Interviewer: The target is a two-component system response regulator from Phenylobacterium: MVPLSRELVVLVIDDNVGMRSIMTAVLRALGFSEIRLADDAIEAQKIIPHVKPDLIITDLKMPILDGVTFVRNLRADESNPFSEVPIIVATGHTEEKHVKACIAAGVDQFLAKPITGRALAERITRALSPDRQFVRVGDYNGPHRPMGRNYPSADVE

The starting binder is a nanobody, numbered sequentially along its chain: QVQLVESGGGLVQAGGSLRLSCAASGFKNDDTLMAWYRQAPGKEREWVAAINSDGIFIRYADSVKGRFTISRDNAKNTVYLQMNSLKPEDTAVYYCNVLEFGDTSEVYEYWGQGTQVTVSA

Folding the sequences together gives this model.
Amino acid sequence: MVPLSRELVVLVIDDNVGMRSIMTAVLRALGFSEIRLADDAIEAQKIIPHVKPDLIITDLKMPILDGVTFVRNLRADESNPFSEVPIIVATGHTEEKHVKACIAAGVDQFLAKPITGRALAERITRALSPDRQFVRVGDYNGPHRPMGRNYPSADVE
Amino acid sequence: QVQLVESGGGLVQAGGSLRLSCAASGFKNDDTLMAWYRQAPGKEREWVAAINSDGIFIRYADSVKGRFTISRDNAKNTVYLQMNSLKPEDTAVYYCNVLEFGDTSEVYEYWGQGTQVTVSA
Repeated sequence: MVPLSRELVVLVIDDNVGMRSIMTAVLRALGFSEIRLADDAIEAQKIIPHVKPDLIITDLKMPILDGVTFVRNLRADESNPFSEVPIIVATGHTEEKHVKACIAAGVDQFLAKPITGRALAERITRALSPDRQFVRVGDYNGPHRPMGRNYPSADVE
Repeated sequence: QVQLVESGGGLVQAGGSLRLSCAASGFKNDDTLMAWYRQAPGKEREWVAAINSDGIFIRYADSVKGRFTISRDNAKNTVYLQMNSLKPEDTAVYYCNVLEFGDTSEVYEYWGQGTQVTVSA
């Protein structure tokens, strides 16, 4: 199901020091050994070519450059070898408009805060699924979504 | 107050088996991520296996895949590590680790005291 986690690099982007610490502890307990941190999207953009992430977990609301814009910019840059990396947005901002914006930007999974062990494990499993397809259709750059499927309600699962 | 008690360690010949248990009590929430780590003398603690609260997320370190099986009994709040085909390289203190997920983005981390596993050639 999920490939060898110890070889995967996870980039966590969150401006809250406590949340970065919590996410690190959870990812380590799930078996991820290569965890890289950024405290905002600007720093993340700078280090992505160097850390070479296999998965990005990012906050939605961040100073200067928010998570939706960060994802959209990354997805749109076809010359970036990491433009198609699976992305999970973790946020306390779960209104329908924020969820729709994440989908349109090409986010793979949406994770509502407060995080749960079940939800995080499930979202990672889905984001890293071998069945994942990345598509570029019209203005959309992101994971292929079968007809009628939205994930934005993390509560729906 | 939360307590984690590991048991089941001991001395075993190479090729033998042991079953470790970690009995957990005092949790306020049932959403827990349970993991085993181990630490050999002079080495850093390394992750071995993990299992989430519903048992659907199960992962193993490459060094133990196919030999070790993690499982849990939620009625007893106990996690198990069945260790088969043991090798001298498996000699270590084995630690139970639990992450408890609260209702408000709080995650609490707990460690057991460890149980010694020694595998003789």

Where do they meet?

Designer: On the target's helical residues I22, V26, A29, L30, R118 and A121, and nearby loops at G31 and P114 through G117. All structures and binding outcomes here are computed rather than measured.

Interviewer: Round one is D31K/D54Y. In CDR1, D31 hydrogen-bonds to the target's G117 backbone; in CDR2, D54 salt-bridges to its R118. Is affinity gained or lost?

Designer: It is predicted to fall, and no reliable pose emerges. Removing two negative charges and adding a positive one near that arginine is probably unfavorable.

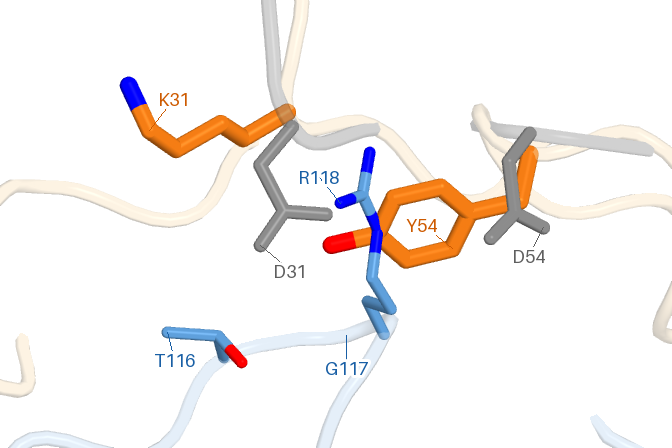
D31K/D54Y near target T116, G117 and R118, with old side chains gray, new ones orange and target residues blue. Each close-up shows one of several predicted models, with close polar atoms joined by dashes; only those that persist from model to model count as bonds in the text.

Interviewer: Next, L33N/T104W. CDR1's L33 rests against target A29 and L30, while CDR3's T104 grazes target P114. Better, worse or tied?

Designer: Worse, by prediction, with the binder's placement uncertain. Polar asparagine may suit that hydrophobic patch poorly, though the tryptophan could also be responsible.

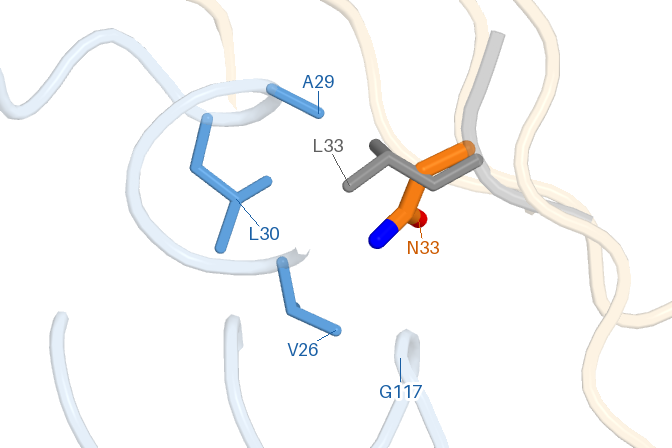
L33N beside target V26, A29 and L30.

Interviewer: S53N/D54W changes CDR2, where S53 brushes target R118 and D54 pairs with it. Does the fit improve?

Designer: No, modelled binding worsens, without a dependable pose. Tryptophan cannot form the salt bridge, and both larger side chains might crowd the loop.

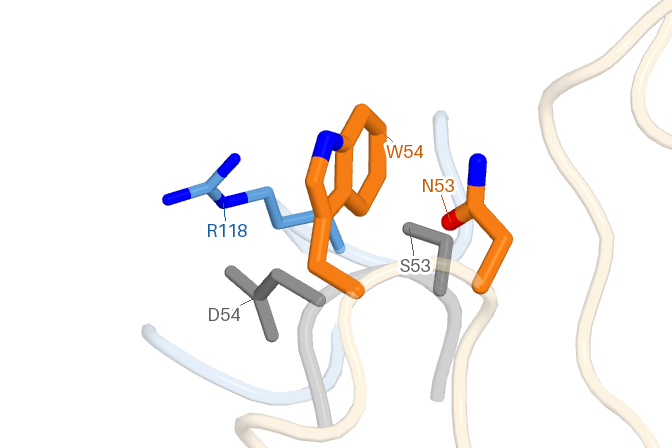
S53N/D54W beside target R118.

Interviewer: In CDR2, A50 lightly touches target A29, and R59 skims target L30 and T125. Does A50F/R59W compromise binding?

Designer: Yes, it is expected to. The docking is uncertain, so I can only suggest that two large rings lack room here.

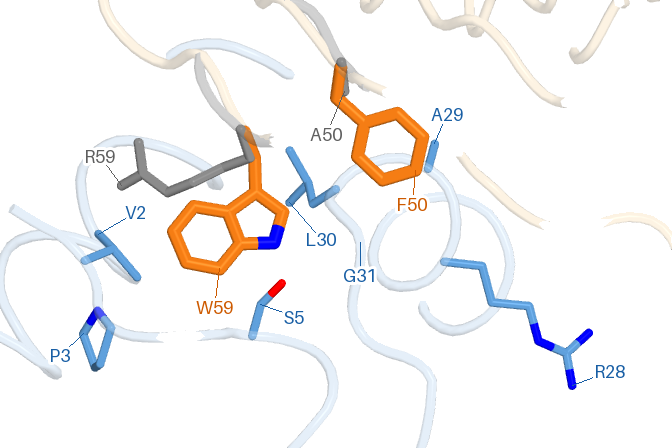
A50F/R59W near target R28, A29, L30 and G31.

Interviewer: What does L33G/F101L do? L33 covers target A29 and L30, and CDR3's F101 lies against target V26 and I115 through G117.

Designer: Predicted binding weakens, and no convincing pose forms. Both replacements remove hydrophobic surface, which plausibly loosens the packing.

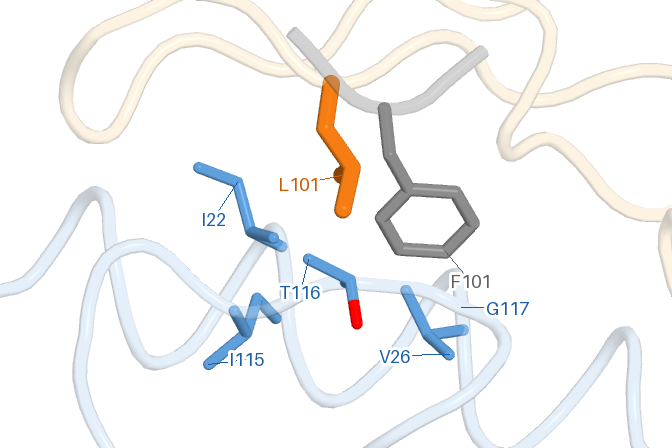
F101L near target V26, I115, T116 and G117.

Interviewer: L33I/I58K alters that same leucine over target A29 and L30, plus CDR2's I58, which has no stable contact. Does it undermine the interface?

Designer: No, the predicted gain is large, and this becomes the current lead. I33 keeps both contacts, and K58 makes no lasting one. Binder D31 adds packing on target T116 and a hydrogen bond to the R118 backbone. Binder N52 meets target A121, while framework W47 loses packing on target A29. Isoleucine's branching may reseat CDR1, but the two replacements aren't separated.

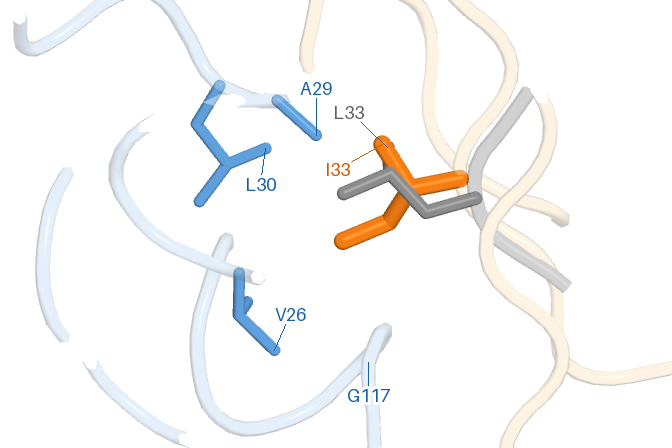
L33I beside target V26, A29, L30 and G117.

Interviewer: Now A35L/F57Y. CDR1's A35 just reaches target A29, and CDR2's F57 presses on target L30 and A121. Does affinity rise or fall?

Designer: It falls sharply in the prediction, leaving no trustworthy pose. Leucine may be too bulky, or tyrosine's hydroxyl unwelcome against a nonpolar surface.

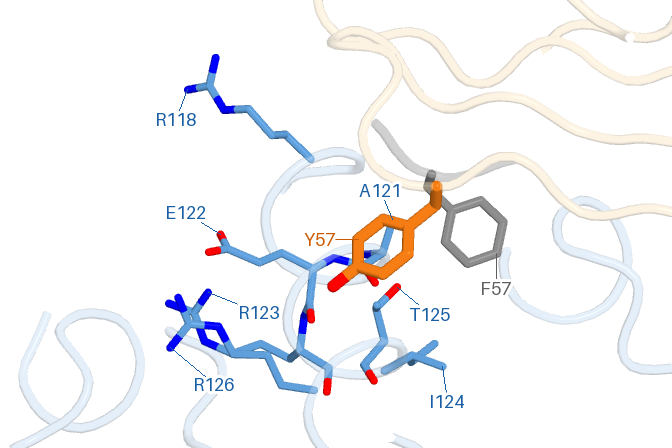
F57Y near target A121, I124 and T125.

Interviewer: D31 contacts target T116 and bonds to the G117 and R118 backbone, while S53 grazes R118. How would you rate D31I/S53A?

Designer: Far worse, as computed. Neither new residue holds a contact, and the pose shifts. Binder F57 trades target A121 for T125, and binder N52 and R59 lose packing. Isoleucine's side chain cannot hydrogen-bond, so an anchor is probably lost.

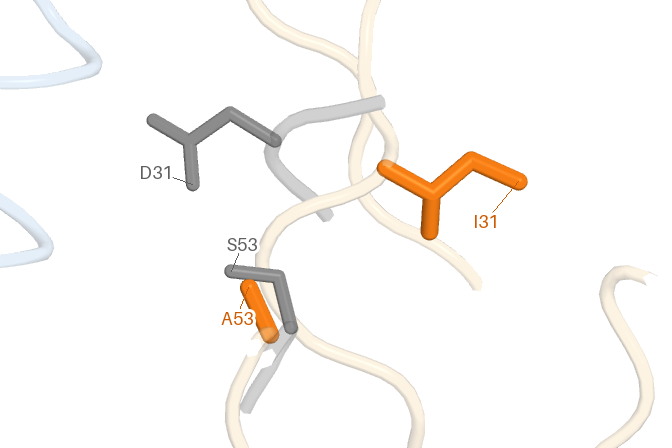
D31I/S53A, with no target residues drawn.

Interviewer: In CDR2, N52 sits against target A121, and R59 now bonds to the target's G31 backbone and leans on its F32. Does N52S/R59K improve complementarity?

Designer: Yes, predicted binding improves, making this the current lead. K59 preserves both interactions, while S52 only brushes target A121. The contacts don't explain the gain.

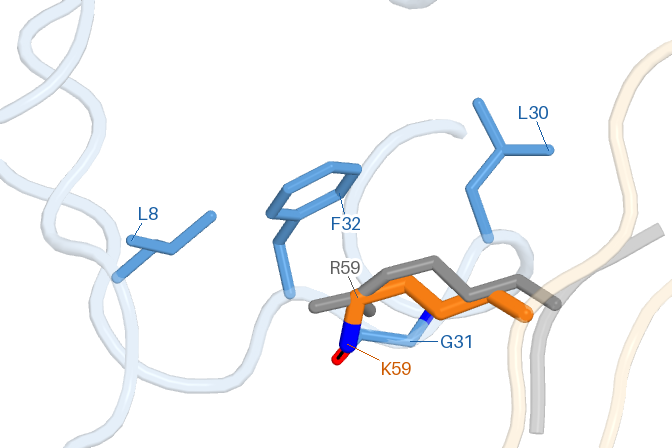
R59K beside target L30, G31 and F32.

Interviewer: D31S/I33N replaces the aspartate holding target T116 through R118 and the isoleucine on target L30. Is binding compromised?

Designer: Yes, badly, the prediction says. S31 merely skims target R118. N33 keeps target L30 and bonds to the G117 backbone, and other packing appears, but binder F57 leaves target A121. The additions apparently cannot make up for what is lost.

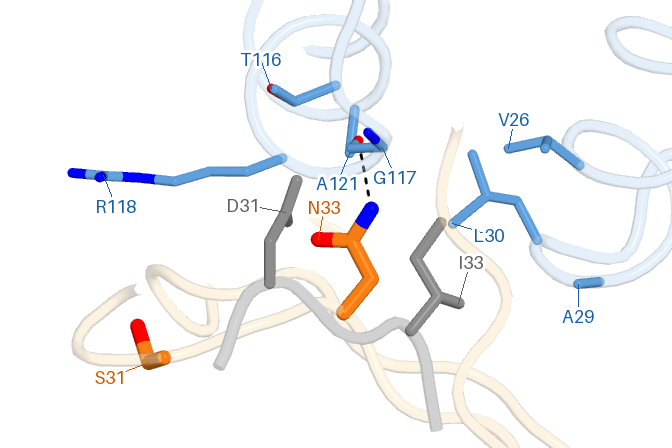
D31S/I33N near target L30, T116, G117 and R118.

Interviewer: In CDR3, F101 covers target V26, T116 and G117, and D103 grazes target P114. What follows from F101E/D103W?

Designer: Much weaker modelled binding. E101 keeps target T116 and bonds to the G117 backbone but abandons V26, and W103 finds no steady partner. Binder D31 swaps its bond to target G117 for one to T116. Losing hydrophobic cover on the target's valine is a likely cost.

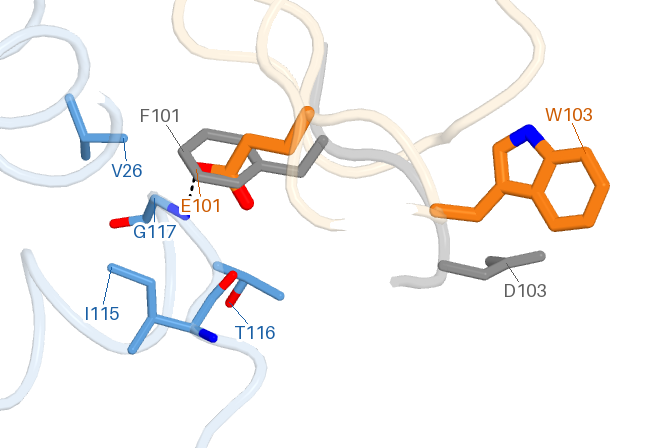
F101E/D103W near target V26, T116 and G117.

Interviewer: S53 and T104 only brush target R118 and P114, respectively. Does S53T/T104E undermine the current lead?

Designer: No, it is predicted to build on it, and both replacements carry forward. T53 packs against target R118, binder I56 reaches target T125, and E104 still just grazes target P114. Threonine's extra methyl may help, though glutamate's charge could contribute.

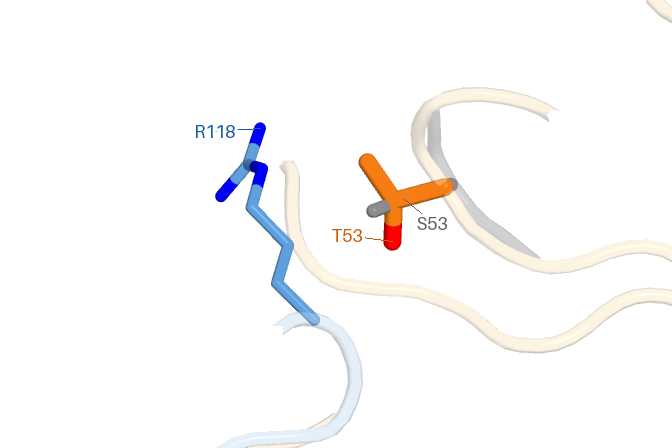
S53T beside target R118.

Interviewer: G55I/K58I changes two CDR2 residues without stable target contacts. Is affinity gained or lost?

Designer: Neither; predicted affinity is about the same, so the current lead stays. Neither isoleucine engages the target. That hints that K58 mattered less than I33 earlier, although G55I clouds the comparison.

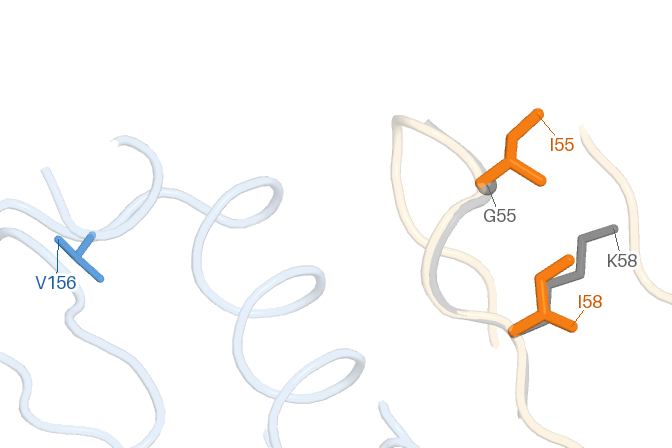
G55I/K58I near target V156.

Interviewer: S52 lightly touches target A121, and F57 nestles against target L30, F32 and A121. Is S52V/F57P better, worse or level?

Designer: Far worse in the prediction, with no credible pose. Proline removes the aromatic ring and constrains the backbone, probably disrupting CDR2, though valine may share the blame.

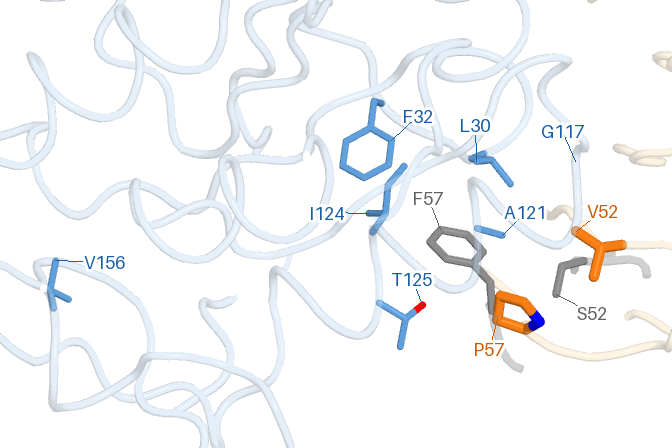
S52V/F57P near target L30, F32 and A121.

Interviewer: K58 has no lasting contact, and F101 lies on target V26, T116 and G117. Does K58R/F101Y give a better fit?

Designer: No, computed binding worsens greatly. Y101 retains those contacts, and R58 makes a backbone-to-backbone hydrogen bond with target V156. However, binder D54 takes over the target R118 salt bridge that binder D30 holds in the current lead, and binder T53 and I56 lose their packing. Either replacement might drive that rearrangement.

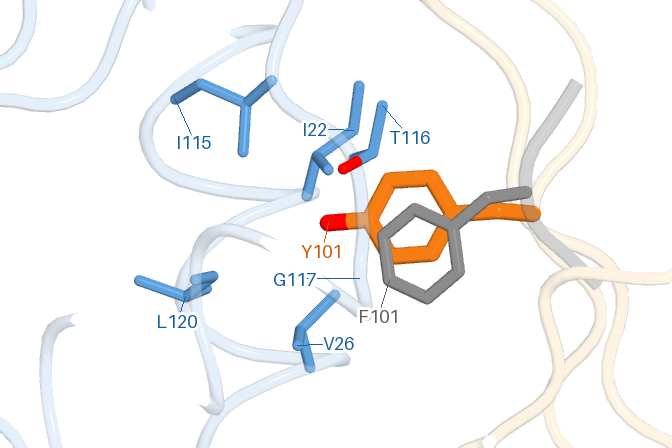
F101Y beside target V26, T116 and G117.

Interviewer: A35 skims target A29, and F101 again spans target V26, T116 and G117. Does A35G/F101Q compromise binding?

Designer: Yes, the predicted loss is large. G35 loses touch, and Q101 keeps only target T116. Binder D30 loses its salt bridge, and binder D31 lets go of target G117. The phenyl ring may help hold neighboring CDR1 in place, though glycine could also loosen it.

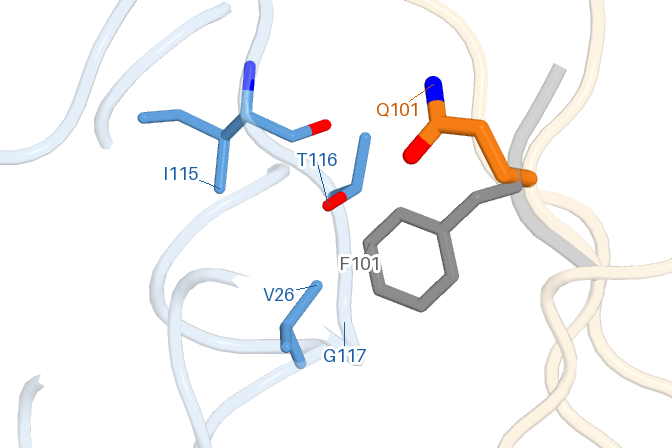
F101Q near target V26, T116 and G117.

Interviewer: Which design comes out best overall?

Designer: L33I/N52S/S53T/I58K/R59K/T104E, predicted to bind far better than the start, with a confidently modelled interface: QVQLVESGGGLVQAGGSLRLSCAASGFKNDDTIMAWYRQAPGKEREWVAAISTDGIFKKYADSVKGRFTISRDNAKNTVYLQMNSLKPEDTAVYYCNVLEFGDESEVYEYWGQGTQVTVSA

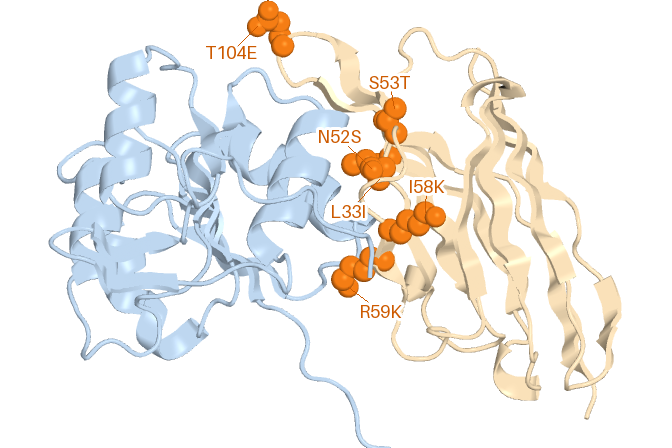
The final complex, with the target pale blue, the binder pale orange and changed side chains as orange spheres.

Interviewer: So what does this target want from a binder?

Designer: The predictions favor hydrophobic cover for its helices. Binder I33 and F57 cover target L30, with F57 also reaching F32 and A121. Binder L99, F101 and V107 gather around target V26.

They also favor polar partners alongside that core. Binder D31 bonds to the target's G117 and R118 backbone, while D30 pairs with that arginine and T53 packs against it. Binder W47, K59 and S105 bond to the backbone of target A29, G31 and I115, respectively.

Every variant replacing binder D31, F57 or F101 is predicted worse, even with tyrosine for phenylalanine. Asparagine or glycine at binder position 33 and added bulk at 35, 50 or 54 also look unfavorable. Since replacements always come in pairs, these individual preferences remain inferences. Overall, the predictions favor modest changes around a preserved aromatic core and its acidic anchors.